An arginine on a surface helix, flanked by acidic side chains and a hydrophobic patch, marked the binding site. The target was 1-(5-phosphoribosyl)-5-[(5-phosphoribosylamino)methylideneamino] imidazole-4-carboxamide isomerase from Halocatena, and the binder was a 78-residue minibinder. All structures and binding effects here came from computation, not measurement.

Target sequence: MFPEFEVIPAVDVQDGQAVQLVGGERGTGRTYGDPSDAATRWLDAGASTLHLVDLDGAFEGTRRNASAIAELAANPVAVQVGGGIRTASDAIGLLEQGIDRVILGTAAVETPEIVATISEEHPGSVMVSLDAKDGEVVVSGWTEGTGLDPATAAQRYEELGAGAILFTDVDVEGQLEGVRTDRVERVVDRVDVPVIASGGVGSIADIRALERAGAAAVVVGTALYEGRFTLEAAMDAVGE

Starting design: SSAFIRKIISLAALLAMIFRYAQEFEDDDDEEVEELREELNDLYEKFVEFVERGESDGNFEEIDKLRAEMWRLFFRMP

Backbone model:
């Protein structure tokens, strides 16, 4: 997984629309139209992976965008899907439909054994999402602290069979200060599985800093939709 | 019942995994690590006492609580 550093465009879906939330908060953000149009844009730019999130699933526990996600997953690239995946059966169903990776956040915290259950049947297919705020893992749309250290949690999830860690630094996600590479490095140094960084990317320099910190990939959303840089430029800048 | 027995086996397996993991740090005399060992031993005693009482109405809620305590400890270990 991730033999070379990747820049992964995000397509977050809410009420059938491509959306980018402000600071990850429900009820915020802008819509950007049809998710298929967004995906086509990123594929035409040369994306190797699409990062898909069902925001309705994430906030309400009901995956209402399953048809849109399935359509996007039919594209000839790797696809990783998150948002409202609560059971091993749901995760395995998505993987059997051709999804390459399932992303578990709250479910992995509430029911850690689900990671092992899925991984036994589909080795390497589980990406555990660790969203960190004030030095601890948070859940429920970043509204609930857990007391878990992100690096320690990453190691525990790797031991349970996680194939990758998605690390989001919530503290920089609403801020124009760039990325905090020391936070990413701590997680990278604790595990052998790929660590994918998310949050706070506003420039190609941020992407390069995350690459140097040892992240295997970066997920980029708002900066691409707002035109801070093109996906092509970001992809051209990495691997140097 | 077979449901109760399966849950006990699941708890025992989780607890055994935590003890195996804790052995990697048995010579660590850090105060925080020693506190975790005490919590683990207390949790072991709670589990044994629970098993000795056997199946009854309301036991399943206590199983859920024991499971949550075991996972919390697993994620706090160094």

Target residues discussed here are all numbered above 100. At the start, target Arg156 touched binder Tyr21, Phe74 and Phe75 and hydrogen-bonded to the backbone of Met77. Binder Trp71 lay against target Pro112, Glu113 and Leu160, and binder Arg67 formed a salt bridge with Glu113.

## Candidate 1

My guess from the modelling was that Y21R+N41E+F75M weakened binding. Tyr21 had hydrogen-bonded to target Arg156 and Glu159, Phe75 had nestled among Pro112, Leu148, Ala153, Arg156 and Tyr157, and Asn41 had made no lasting contact. No reliable pose emerged, and no single substitution could be blamed.

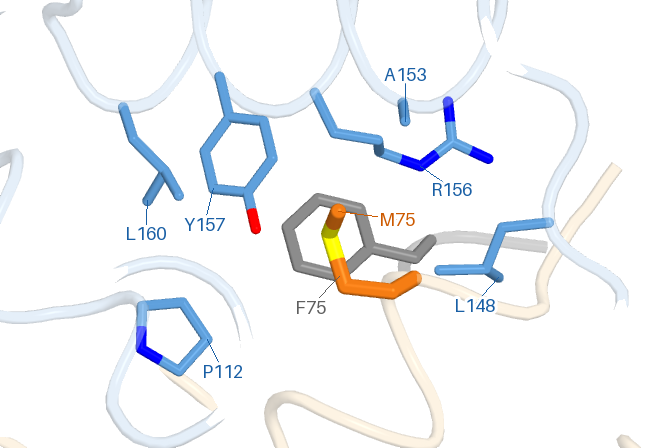
F75M, with the old side chain in gray and the new in orange, among target residues in blue, including Pro112, Leu148 and Tyr157. Here and below, any dashes link polar atoms that lie close in one sampled model; the discussion ignores those that don't recur across predictions.

## Candidate 2

A3R+L14M was expected to weaken binding relative to the starting design. Neither helix 1 position had touched the target consistently, and the candidate could not be placed with confidence, so the contacts offered no explanation.

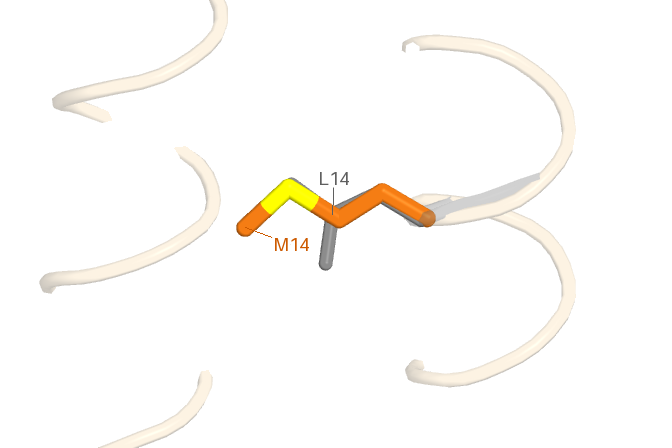
L14M laid onto the earlier design's pose, with no target residue near enough to draw.

## Candidate 3

Scoring Y21Q+F74E suggested poorer predicted binding, with an uncertain pose. Phe74, on helix 3, had rested against target Arg156 and Leu160. Glutamate probably suited the leucine poorly, though removing the Tyr21 ring from Arg156 and Glu159 may also have mattered. The starting design stayed.

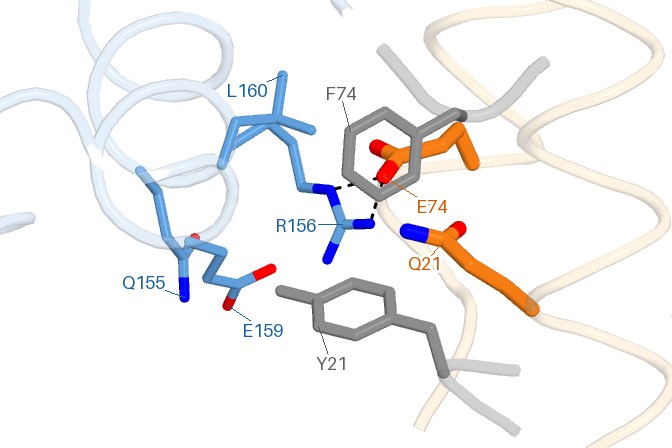
Y21Q+F74E beside target Gln155, Arg156, Glu159 and Leu160.

## Candidate 4

My reading of the prediction was that A13L+Y21R+A68K strengthened binding. Arg21, on helix 1, traded tyrosine's hydrogen bonds for a salt bridge with target Glu159 and still lay against Arg156 despite their shared charge. Binder Arg67 gained a hydrogen bond to the backbone of target Glu110, while positions 13 and 68 remained without stable contacts.

The salt bridge plausibly helped, but Y21R had also appeared in candidate 1, so it did not guarantee a gain. All three substitutions were carried forward.

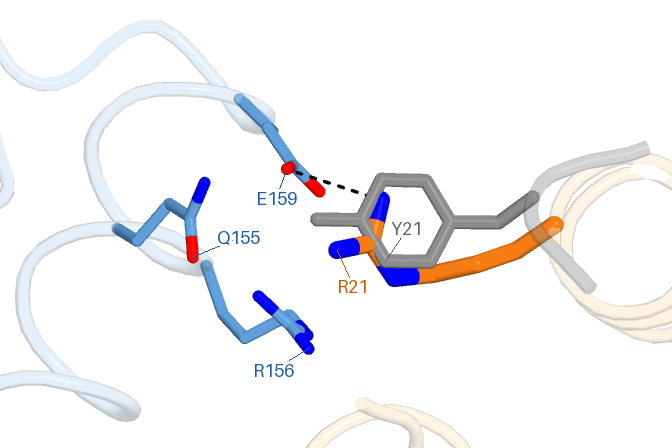
Y21R beside target Gln155, Arg156 and Glu159.

## Candidate 5

R21Y+F74E+F75V was expected to weaken binding greatly compared with candidate 4, and it gave no dependable pose. It removed the arginine paired with target Glu159 and both rings covering the patch from Leu148 to Leu160. Lost hydrophobic cover seemed a likely contributor.

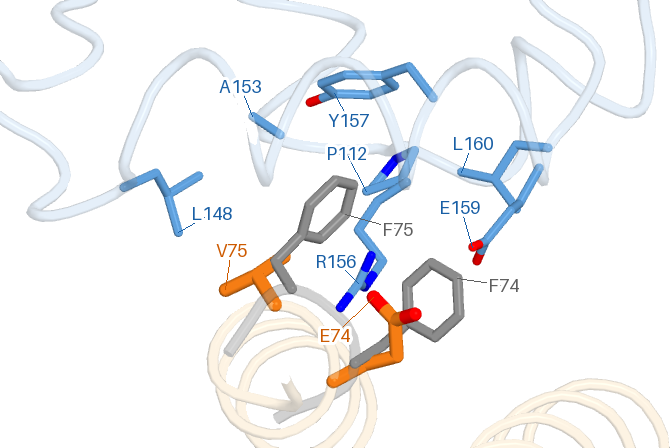
F74E+F75V laid onto the earlier design's pose, near target residues including Leu148, Arg156, Tyr157 and Leu160.

## Candidate 6

Scoring E38K+F50I+F75V pointed to much poorer predicted binding, with the pose unresolved. Of the replaced residues, only Phe75 had steadily touched the target. Short, branched valine may have failed to reach Leu148 and Tyr157, although the helix 2 substitutions could have disturbed the binder's own fold.

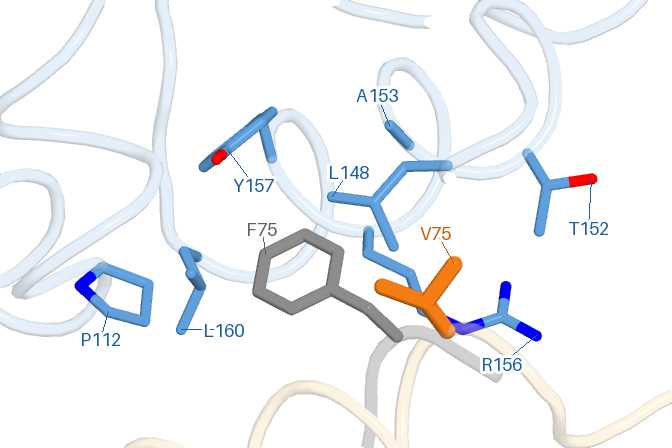
F75V among target residues including Pro112, Leu148, Ala153 and Tyr157.

## Candidate 7

My guess from the computation was that R21Y+F74L weakened binding sharply. No trustworthy pose was found. Tyrosine could not keep the salt bridge to target Glu159, and leucine lacked the flat face Phe74 had offered Arg156 and Leu160. Either loss could have mattered, and candidate 4 remained the best design so far.

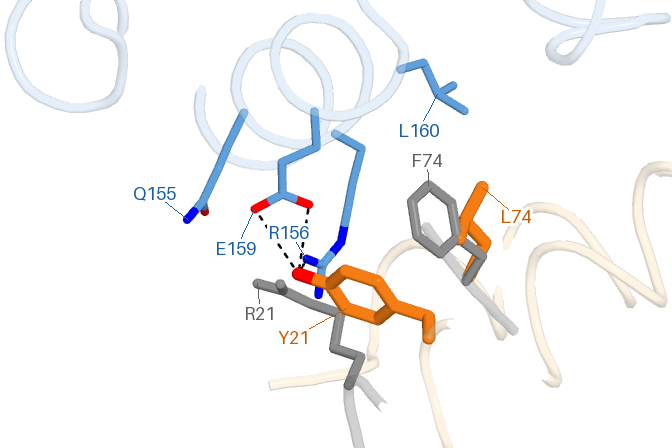
R21Y+F74L beside target Gln155, Arg156, Glu159 and Leu160.

## Candidate 8

K7L+F75L was expected to improve binding, and both substitutions were kept. Leu75 retained only target Leu148 and Tyr157 among phenylalanine's partners, while binder Arg72 and Arg76 newly leaned on Leu148. Binder Phe74 and Pro78 lost backbone hydrogen bonds to Arg156.

Leucine perhaps let the end of helix 3 settle around Leu148. Position 7 had no lasting contact before or after, but its contribution could not be excluded.

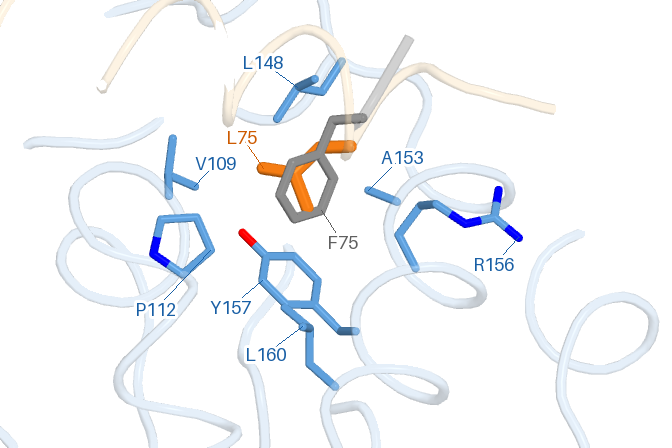
F75L among target residues including Pro112, Leu148, Arg156 and Tyr157.

## Candidate 9

Scoring P78E suggested far poorer predicted binding than candidate 8, with no reliable placement. The terminal proline had only grazed target Thr152 and Arg156, which hardly explained so large a loss. Its rigidity may have steadied the binder's tail.

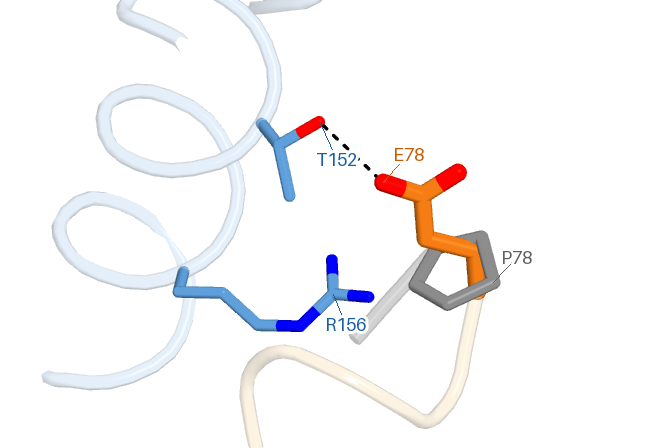
P78E beside target Thr152 and Arg156.

## Candidate 10

My reading of the model was that M17A greatly strengthened predicted binding, making it the best design so far. Met17, on helix 1, had made no stable target contact, and Ala17 only brushed Glu159 and Leu160, but the pose shifted. Binder Ser10 now met target Glu113 and hydrogen-bonded to Thr117, and binder Leu13 reached Ala116. In exchange, binder Trp71 stopped packing against Glu113, and Arg72 left Leu148 and the Thr146 backbone.

I inferred that removing bulk let helix 1 lie closer to the target.

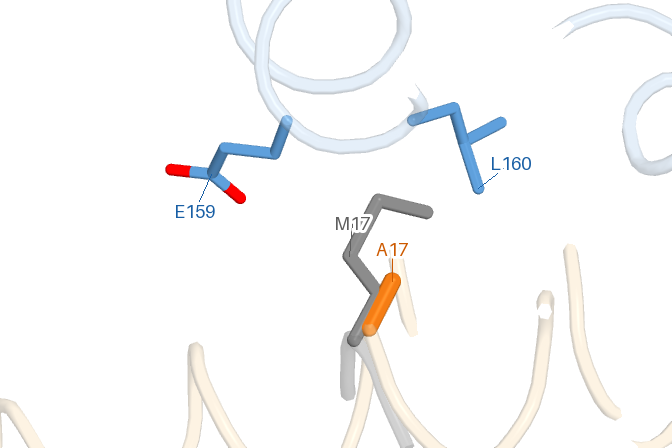
M17A near target Glu159 and Leu160, with the old binder laid onto the new pose.

## Candidate 11

L11F+R21E+L75H was expected to weaken binding severely relative to candidate 10, and its pose was uncertain. Glutamate put a negative charge where Arg21 had paired with target Glu159, and histidine brought polarity where Leu75 had met Leu148. Phenylalanine added bulk where Leu11 had skimmed Glu113. Any of these could have hurt.

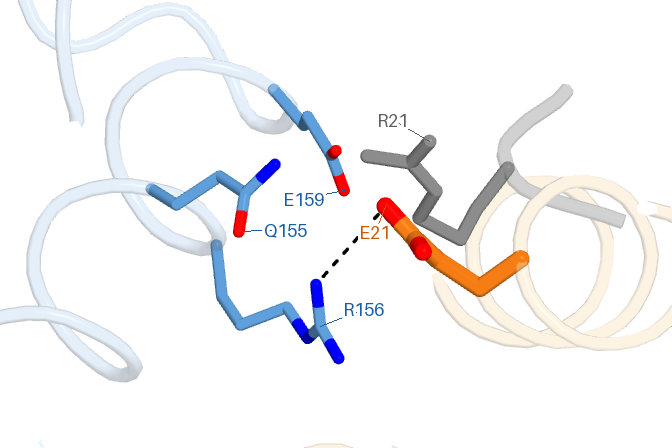
R21E beside target Gln155, Arg156 and Glu159.

## Candidate 12

Scoring L14M suggested roughly unchanged predicted binding. Methionine kept leucine's contacts with target Glu113 and Leu160 and added Pro112. Either hydrophobic side chain apparently served, and Leu14 stayed.

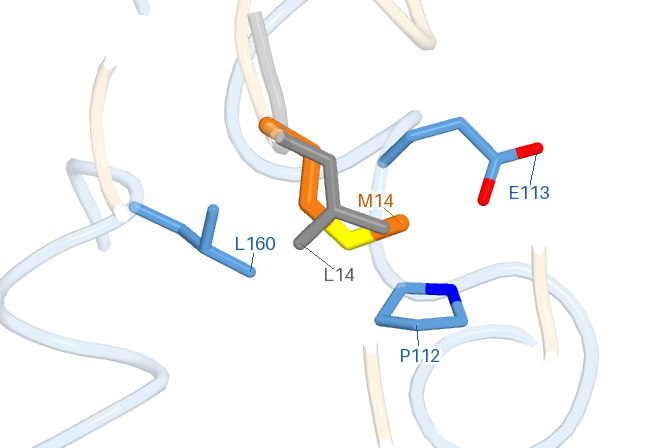
L14M beside target Pro112, Glu113 and Leu160.

## Candidate 13

My guess from the prediction was that M70A weakened binding greatly. Neither residue at this helix 3 position held a target contact, yet the binder moved. Ser10 lost target Glu113 and Thr117, and Leu13 lost Ala116, while Trp71 returned to Glu113 and Arg72 to the Thr146 backbone.

This largely undid the contact changes that followed M17A, so Met70 may have supported that pose from within the binder.

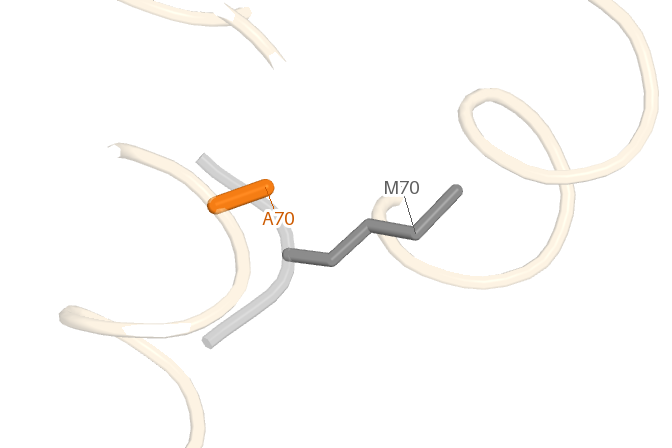
M70A, with no target residue close enough to show.

## Candidate 14

R6T+E34V was expected to weaken binding and was not kept. These positions, on helices 1 and 2, had no persistent target contacts before or after, leaving the loss unexplained.

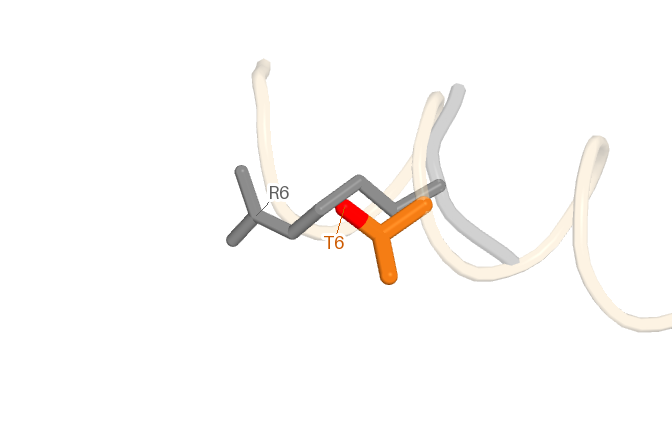
R6T, with no target residue within drawing range.

## Candidate 15

Scoring I9K+E35Q+R53A suggested about the same predicted binding as candidate 10. None of these positions engaged the target steadily in either design, which fitted the neutral result. The substitutions were not carried forward.

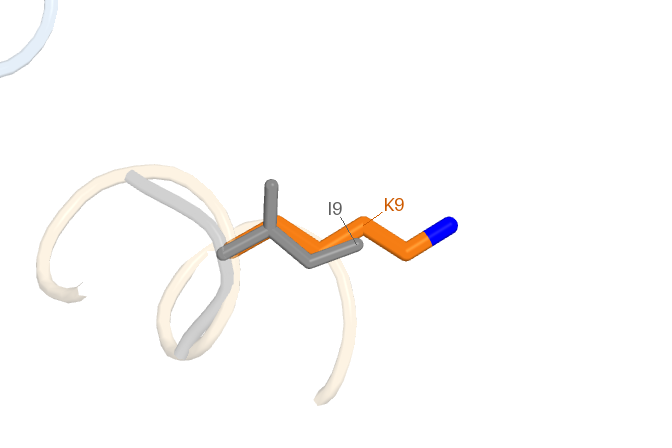
I9K, with no target residue near enough to appear.

## What the predictions favored

Candidate 10 was the overall best, carrying K7L+A13L+M17A+Y21R+A68K+F75L. It was predicted to bind far better than the start, with a confidently modelled interface.

Final design: SSAFIRLIISLALLLAAIFRRAQEFEDDDDEEVEELREELNDLYEKFVEFVERGESDGNFEEIDKLRKEMWRLFLRMP

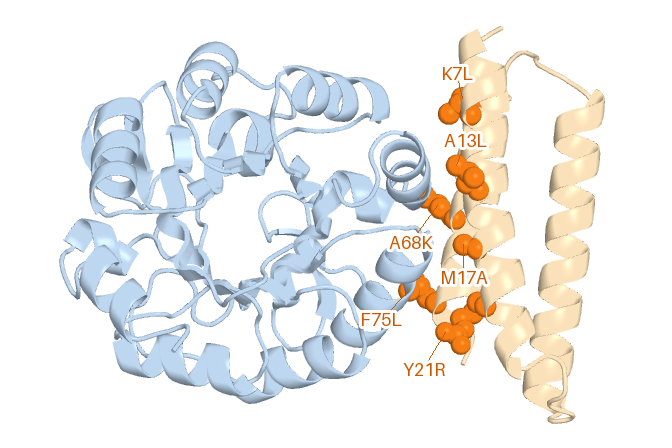
The final complex, with the target in pale blue, the binder in pale orange and side chains that differ from the start as orange spheres.

The predictions favored hydrophobic cover from helix 3, with aromatic Trp71 against target Pro112, Arg156 and Tyr157, aromatic Phe74 against Arg156 and Leu160, and Leu75 against Leu148. Positive side chains flanked this cover, binder Arg21 pairing with target Glu159 and binder Arg67 with Glu113. The backbones of Phe74 and Met77 hydrogen-bonded to Arg156. Positions 67, 71 and 77 were never varied, so their roles rested on modelled contacts alone.

On helix 1, the clearest preference was for small alanine at 17. With it, polar Ser10 reached target Thr117, Leu13 met Ala116 and Glu120, and either leucine or methionine at 14 covered Glu113 and Leu160.

The predictions argued strongly against trimming Met70 to alanine or replacing Pro78 with glutamate, although neither residue had much direct contact. They also disfavored glutamate or glutamine at 21, glutamate or leucine at 74, and valine, methionine or histidine at 75, but those were tested only alongside other substitutions.